The target was a DUF2513 domain-containing protein from Bacillota.

Target sequence: MKLNPDCVRDILLSVESICTCNRIMNYNSDSEDNPKLLRKYPCDEIVYHIQQCDKHGFLVDVNIRIEDEVYYINIKDLSPRGHAFIANIREDDIWNETKSIAEKVGSLSLPILAQIAENVIAERIESQTNLNYQ

Starting minibinder sequence: NAAAESLKEREEALYAIIYQLSKILLAILAQLQELQQQQQEEEQEDEEAEEEEAELRRQFQQYLTQFRQARRELREVQARLAAEKASNQ

A model of the two together, with the target as the first chain:
Amino acid sequence: MKLNPDCVRDILLSVESICTCNRIMNYNSDSEDNPKLLRKYPCDEIVYHIQQCDKHGFLVDVNIRIEDEVYYINIKDLSPRGHAFIANIREDDIWNETKSIAEKVGSLSLPILAQIAENVIAERIESQTNLNYQ
Amino acid sequence: NAAAESLKEREEALYAIIYQLSKILLAILAQLQELQQQQQEEEQEDEEAEEEEAELRRQFQQYLTQFRQARRELREVQARLAAEKASNQ
């Protein structure tokens, strides 16, 4: 399945919003009580992108259980890498620029998407340096 | 191996450091924009506002130096991790 950056962002935002020291995020493929941001995606798209986020180290303690073709997913928290990524792409203008650059990549992966977001933030900070000194 | 695990721990720490520095830098930029807008609306120069602006610019430079160094170190750590992966295959 092709990486969908908006699905990744919505998953990580949902985890950040829901998870606390006493609360975990649950996603069940046949539930109406799934996180609001995730309801617009097909279940197989959500499962794929949760697996990508876990594989690349953005999430902590992901548990996936399948019973009778229903997915039961629990996510404990964002990792430090996940927090850093969300901080970079929380604002829509940063996110839209990140996606615009990502569209030019022939084989987009989650680590590449994260690197693009870091570079967008850094470029904006550096461009302000030139304006502020002159 | 032990070297690769140490590098992964440093990589995670650098992500956290860069996140905190970017947050600080963007907050200072927002404050500078607010001060410039207030001076334009009042159509007067305020010596106290000029001193505040100068202090914010000085703080920005201090954090920017740290931000640049942390990003440079992250790139080095990531390159070493990639080299460890290639040599182990």

All structures and binding outcomes described here were predicted by computation, and none was measured experimentally.

In the first round, L25Y appeared to leave the modelled binder worse at binding the target. Neither the starting design nor this helix 1 variant could be placed reliably on the target, so contacts offered no explanation. The starting design remained the reference, the best design so far, on which the next substitution was made.

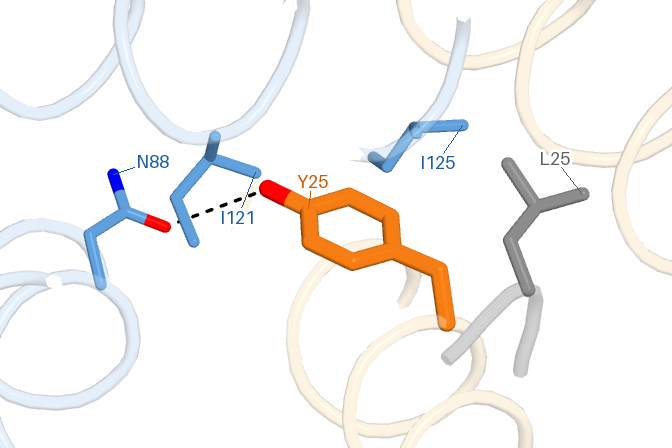
L25Y is shown near target Asn88, Ile121 and Ile125, with the old side chain in gray, the new one in orange and target residues in blue. Only one of the repeated predictions is pictured each time, with dashes for its possible hydrogen bonds; only those that persist from model to model count as bonds in the text.

With Q61L, in helix 2, predicted binding stayed about level. The new leucine only grazed target Asn132, probably burying too little surface to matter, and it was not kept.

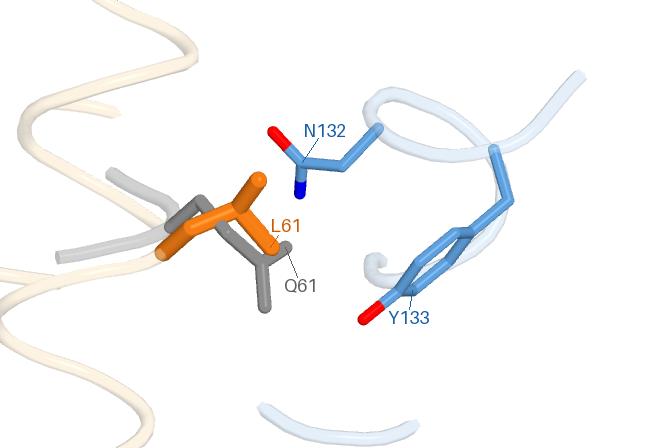
Q61L is shown with target Asn132 and Tyr133.

L64N, also in helix 2, was expected to weaken binding. The binder's placement was again too uncertain to interpret, although asparagine is generally less hydrophobic than leucine and less suited to a helix. The reference was unchanged.

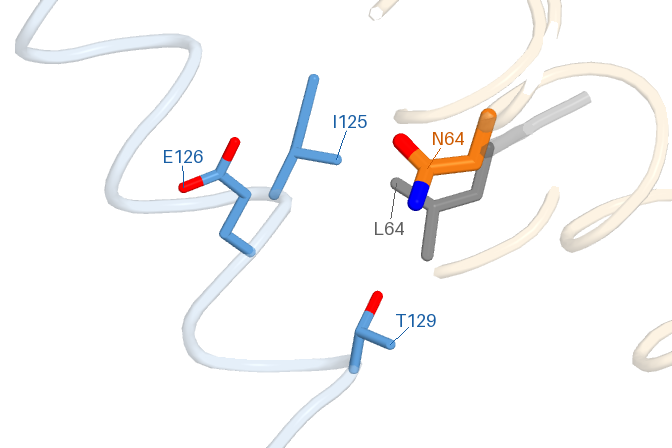
L64N is shown with target Ile125, Glu126 and Thr129.

The next substitution, E12D in helix 1, improved predicted affinity. Whereas the reference had no well-defined binding mode, the variant formed a salt bridge between binder Asp12 and target Arg81. Both side chains are acidic, so the shorter one may have held its charge in a more useful place. E12D was carried forward.

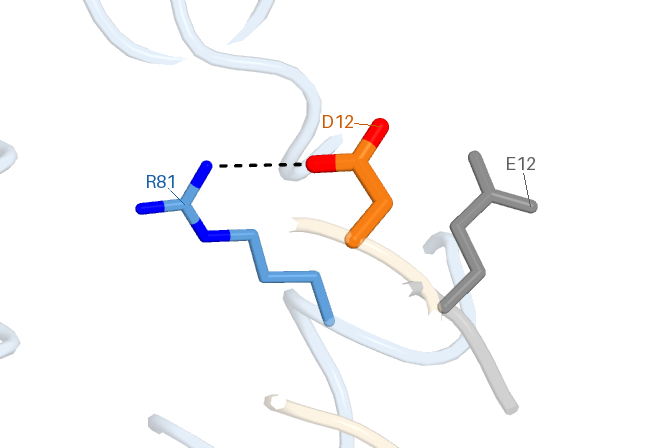
E12D is shown with target Arg81.

The L25Q variant's computed affinity sank below that of the reference, and it was discarded. Binder Leu25 had rested against target Ile125, and glutamine did too, but the binder shifted. Its Asp12 and Tyr15 gained contacts around target Pro80, Arg81 and Ala84, while its Glu11 lost a salt bridge to Arg81 and its Ile18 and Arg71 stopped packing against target Glu118. A polar amide was presumably a poorer partner for isoleucine than leucine had been.

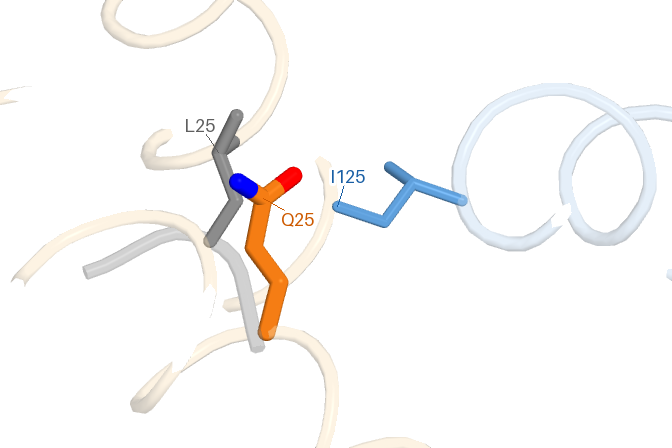
L25Q is shown with target Ile125.

In the model, I18M left the binder far worse at binding. Ile18, in helix 1, had lain against target Glu118, and with methionine there was no longer a dependable arrangement of the complex. The branched, less flexible isoleucine may have supplied a shape that methionine could not, and it was retained.

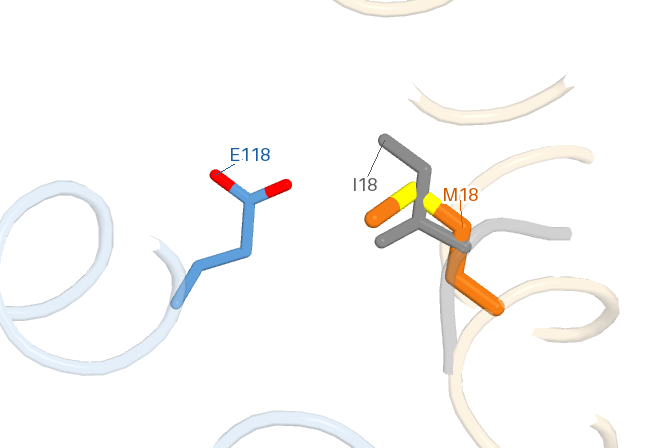
I18M is shown with target Glu118.

Given F67E, in helix 2, predicted binding dropped sharply. Binder Phe67 had covered target Ala122 and Ile125, whereas the variant could not be positioned with confidence. Putting a charge against this nonpolar patch in place of an aromatic ring was probably costly, and the substitution was rejected.

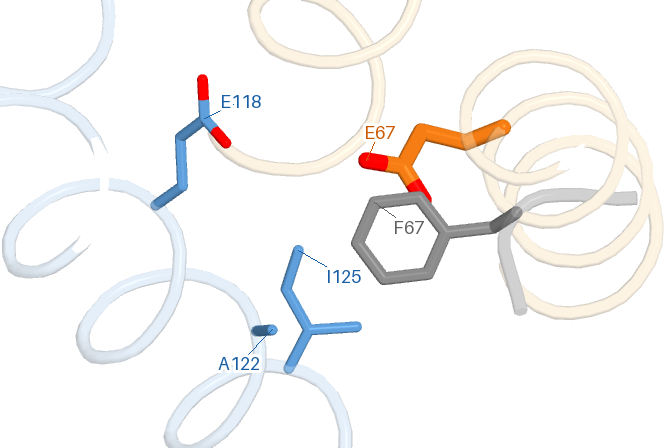
F67E is shown with target Glu118, Ala122 and Ile125.

Y15H, in helix 1, was expected to improve binding. Tyrosine had packed against target Arg81 and hydrogen-bonded to target Gln115. Histidine kept the packing but hydrogen-bonded to target Arg81 and Glu118 instead, plausibly because its compact ring can both accept and donate a hydrogen bond. This apparently outweighed the loss of contacts from binder Ile18 and Arg71 to Glu118, including a salt bridge. Y15H joined E12D in the reference.

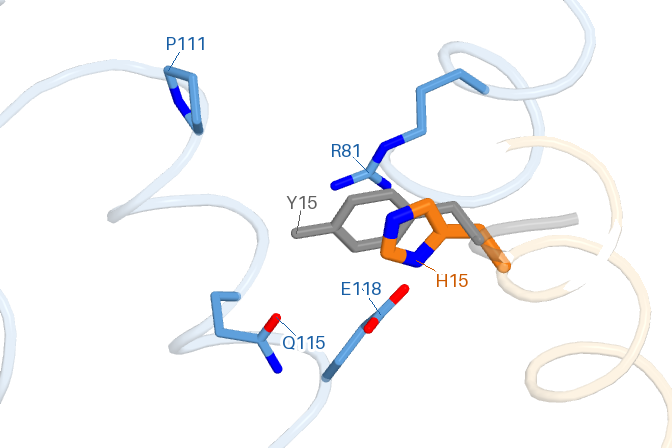
Y15H is shown with target Arg81, Pro111, Gln115 and Glu118.

The following round combined L32Y and F67Y, which together improved predicted affinity. In helix 1, Leu32 had made no lasting contact, whereas Tyr32 reached target Asn130 and Leu131. Binder Tyr67 preserved the aromatic packing against target Ala122 and Ile125. Binder Arg57 and Gln61 also gained hydrogen bonds to the target backbone at Asn130 and Leu131, respectively, and binder Phe60 moved from target Thr129 to Leu131. Closer engagement of the target's C-terminal end may explain the gain, but neither substitution was tested alone. Both were carried forward.

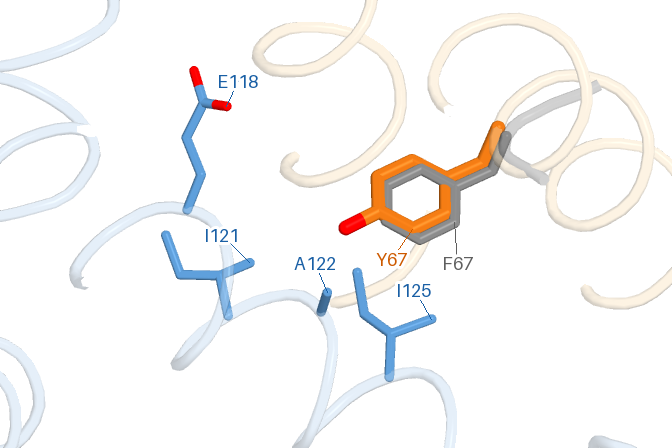
F67Y is shown with target Glu118, Ile121, Ala122 and Ile125.

The R68L variant's modelled affinity fell far below that of the reference. Arg68, in helix 2, had formed a salt bridge with target Glu126. Leucine still touched that glutamate but could not pair with its charge, which suggested that contact alone was insufficient here. The arginine was kept.

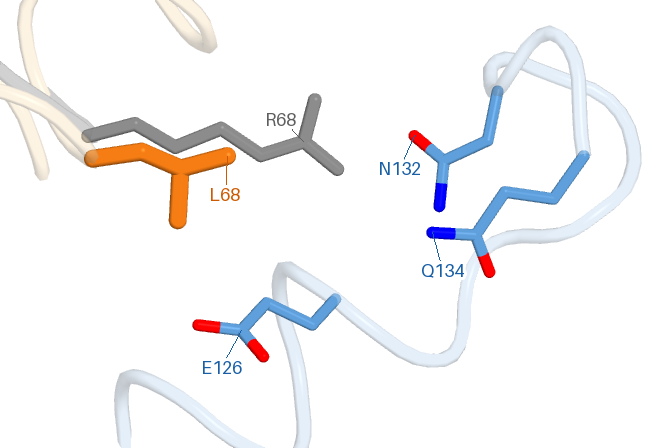
R68L is shown with target Glu126, Asn132 and Gln134.

In the model, Q61R appeared to leave the binder no better or worse at binding. Glutamine had hydrogen-bonded to the backbone of target Leu131 and Tyr133 and lain against Asn132. Arginine kept the bond to Tyr133 and leaned on target Gln134 instead. One long polar side chain seemed to serve about as well as the other, and the reference stood.

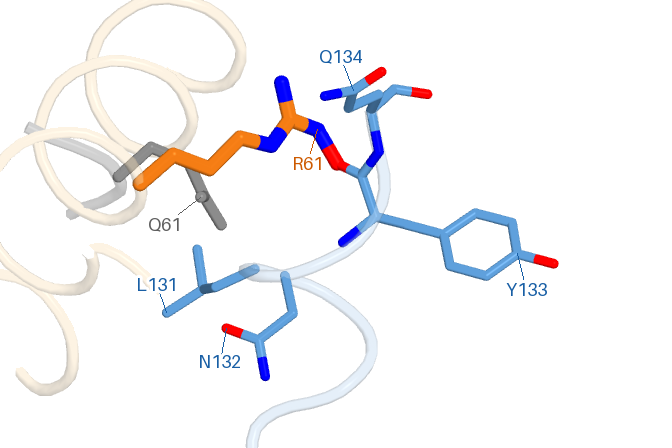
Q61R is shown with target Leu131, Asn132, Tyr133 and Gln134.

With L56F and L64M together in helix 2, predicted binding stayed roughly level. Binder Leu56 had lacked a consistent partner, and phenylalanine merely brushed target Leu131. Binder Leu64 had touched target Asn132, while methionine settled against target Ile125 and Glu126. The pair may simply have exchanged comparable contacts, though opposing effects could not be excluded. Neither was kept.

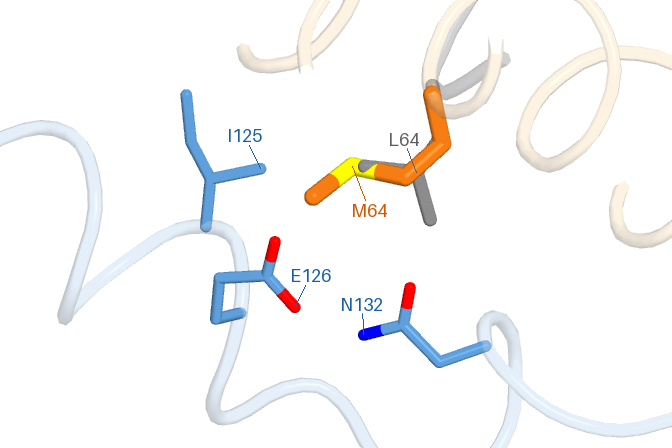
L64M is shown with target Ile125, Glu126 and Asn132.

E5R and F60H, made together, were expected to improve binding. Position 5, in helix 1, had no persistent target contact before or after. In helix 2, Phe60 had rested on target Leu131, whereas His60 hydrogen-bonded to target Thr129 and packed against it and Tyr133. Binder Tyr32 moved from target Asn130 and Leu131 to Asn132, and binder Arg57 lost its bond to the Asn130 backbone. A ring able to both pack and hydrogen-bond offered a plausible explanation, but the charge reversal at position 5 could also have contributed. Both substitutions entered the reference.

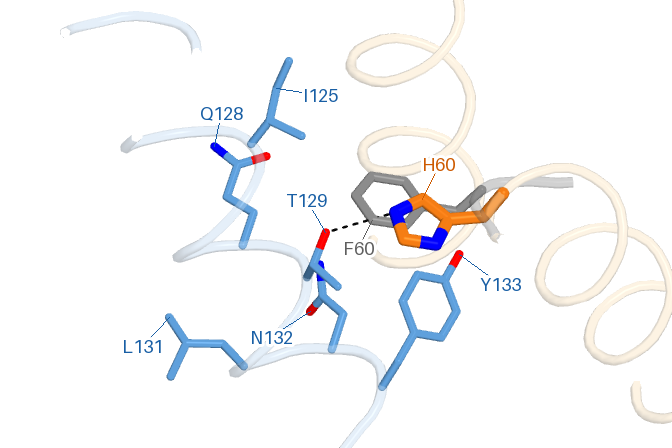
F60H is shown with target Ile125, Gln128, Thr129, Leu131, Asn132 and Tyr133.

As for Q61D, it left predicted affinity essentially as it was. Binder Gln61 no longer engaged the target consistently in this reference, and neither did aspartate, which probably explained the tolerance. It was not adopted.

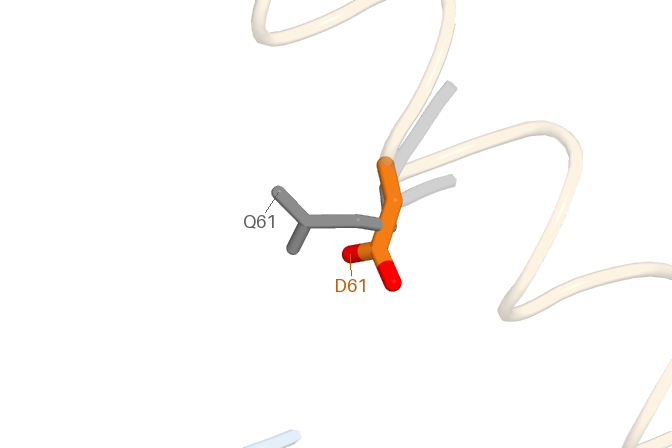
Q61D is shown with no target residue close enough to be drawn.

The computed affinity of a variant carrying H15F and L64A sank far below that of the reference. Binder His15 had packed against target Arg81 and Glu118 and hydrogen-bonded to the latter, while phenylalanine lay against target Pro80, Arg81 and Ala84. Binder Leu64 had lightly touched target Ile125, Glu126 and Thr129, and alanine made no lasting contact. The binder shifted, separating its Leu26 from Ile125, moving its Tyr32 from target Asn132 to Leu131, and redirecting its His60 hydrogen bond from Thr129 to the Ile125 backbone. Losing a polar anchor may have unsettled the interface, but the smaller residue at position 64 could have shared the blame. Both substitutions were discarded.

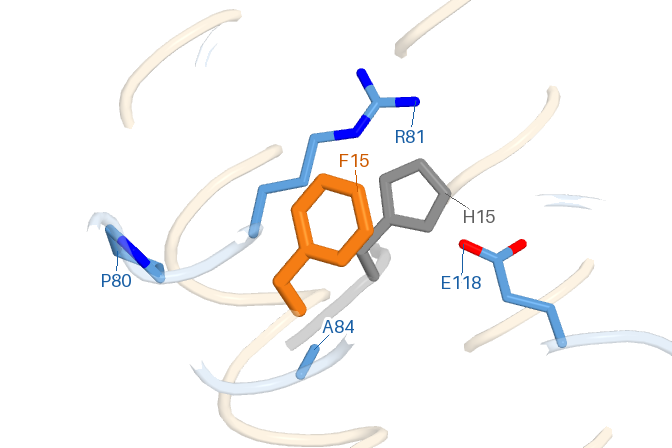
H15F, made alongside L64A, is shown with target Pro80, Arg81, Ala84 and Glu118.

Pairing H15F with R68F left the modelled binder far worse at binding, and the reference was retained. No reliable placement emerged. Phenylalanine could reproduce neither the hydrogen bond from binder His15 to target Glu118 nor the salt bridge from binder Arg68 to target Glu126. Both losses may have mattered, although H15F was never examined alone.

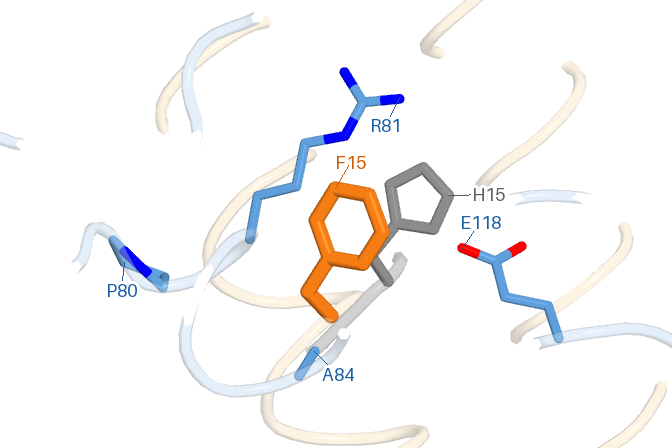
H15F, made alongside R68F, is shown with target Pro80, Arg81, Ala84 and Glu118.

The best design overall carried E5R, E12D, Y15H, L32Y, F60H and F67Y. It was predicted to bind far better than the starting design, and its interface was modelled with confidence.

Final minibinder sequence: NAAARSLKEREDALHAIIYQLSKILLAILAQYQELQQQQQEEEQEDEEAEEEEAELRRQHQQYLTQYRQARRELREVQARLAAEKASNQ

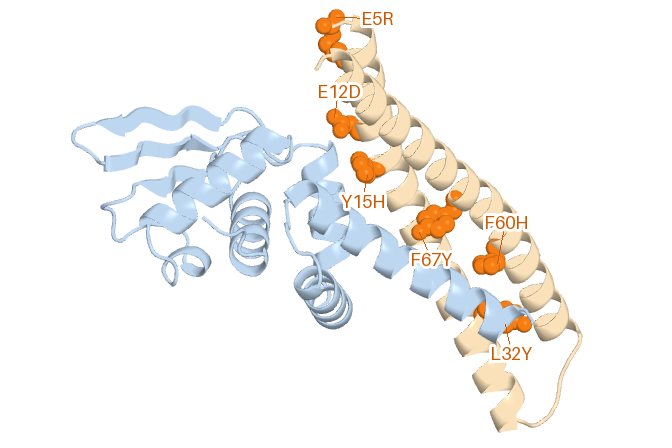
The final complex is shown with the target in pale blue, the binder in pale orange and the side chains that differ from the start as orange spheres.

Taken together, the predictions favored a binder that covered a nonpolar patch on the target's helices and matched the polar groups around it. At the center, binder Leu25 and Leu26 met target Ile125, and an aromatic ring at binder position 67 covered Ala122 and Ile125. Binder Tyr19 added packing against target Ala84 and Ala87. Among the polar positions, single substitutions best supported histidine at 15, hydrogen-bonded to target Glu118, and arginine at 68, paired with target Glu126. Aspartate was favored over glutamate at binder position 12, although its salt bridge to target Arg81 was not among the final contacts.

At the target's C-terminal end, the favored design used rings that could also hydrogen-bond: binder Tyr32 at the Asn132 backbone and binder His60 at Thr129, each introduced only as part of a pair. These joined binder Leu29 and Arg57 around target Tyr133. Hydrogen bonds from binder Arg71 and Gln78 to target Asn119 and Gln115 went untested, as did the possible repulsion between binder Lys8 and target Arg81.

Binder position 61 tolerated varied chemistry without gain. The predictions disfavored tyrosine or glutamine at 25, methionine at 18, asparagine at 64, glutamate at 67, leucine in place of the positive charge at 68, and both combinations that put phenylalanine at 15.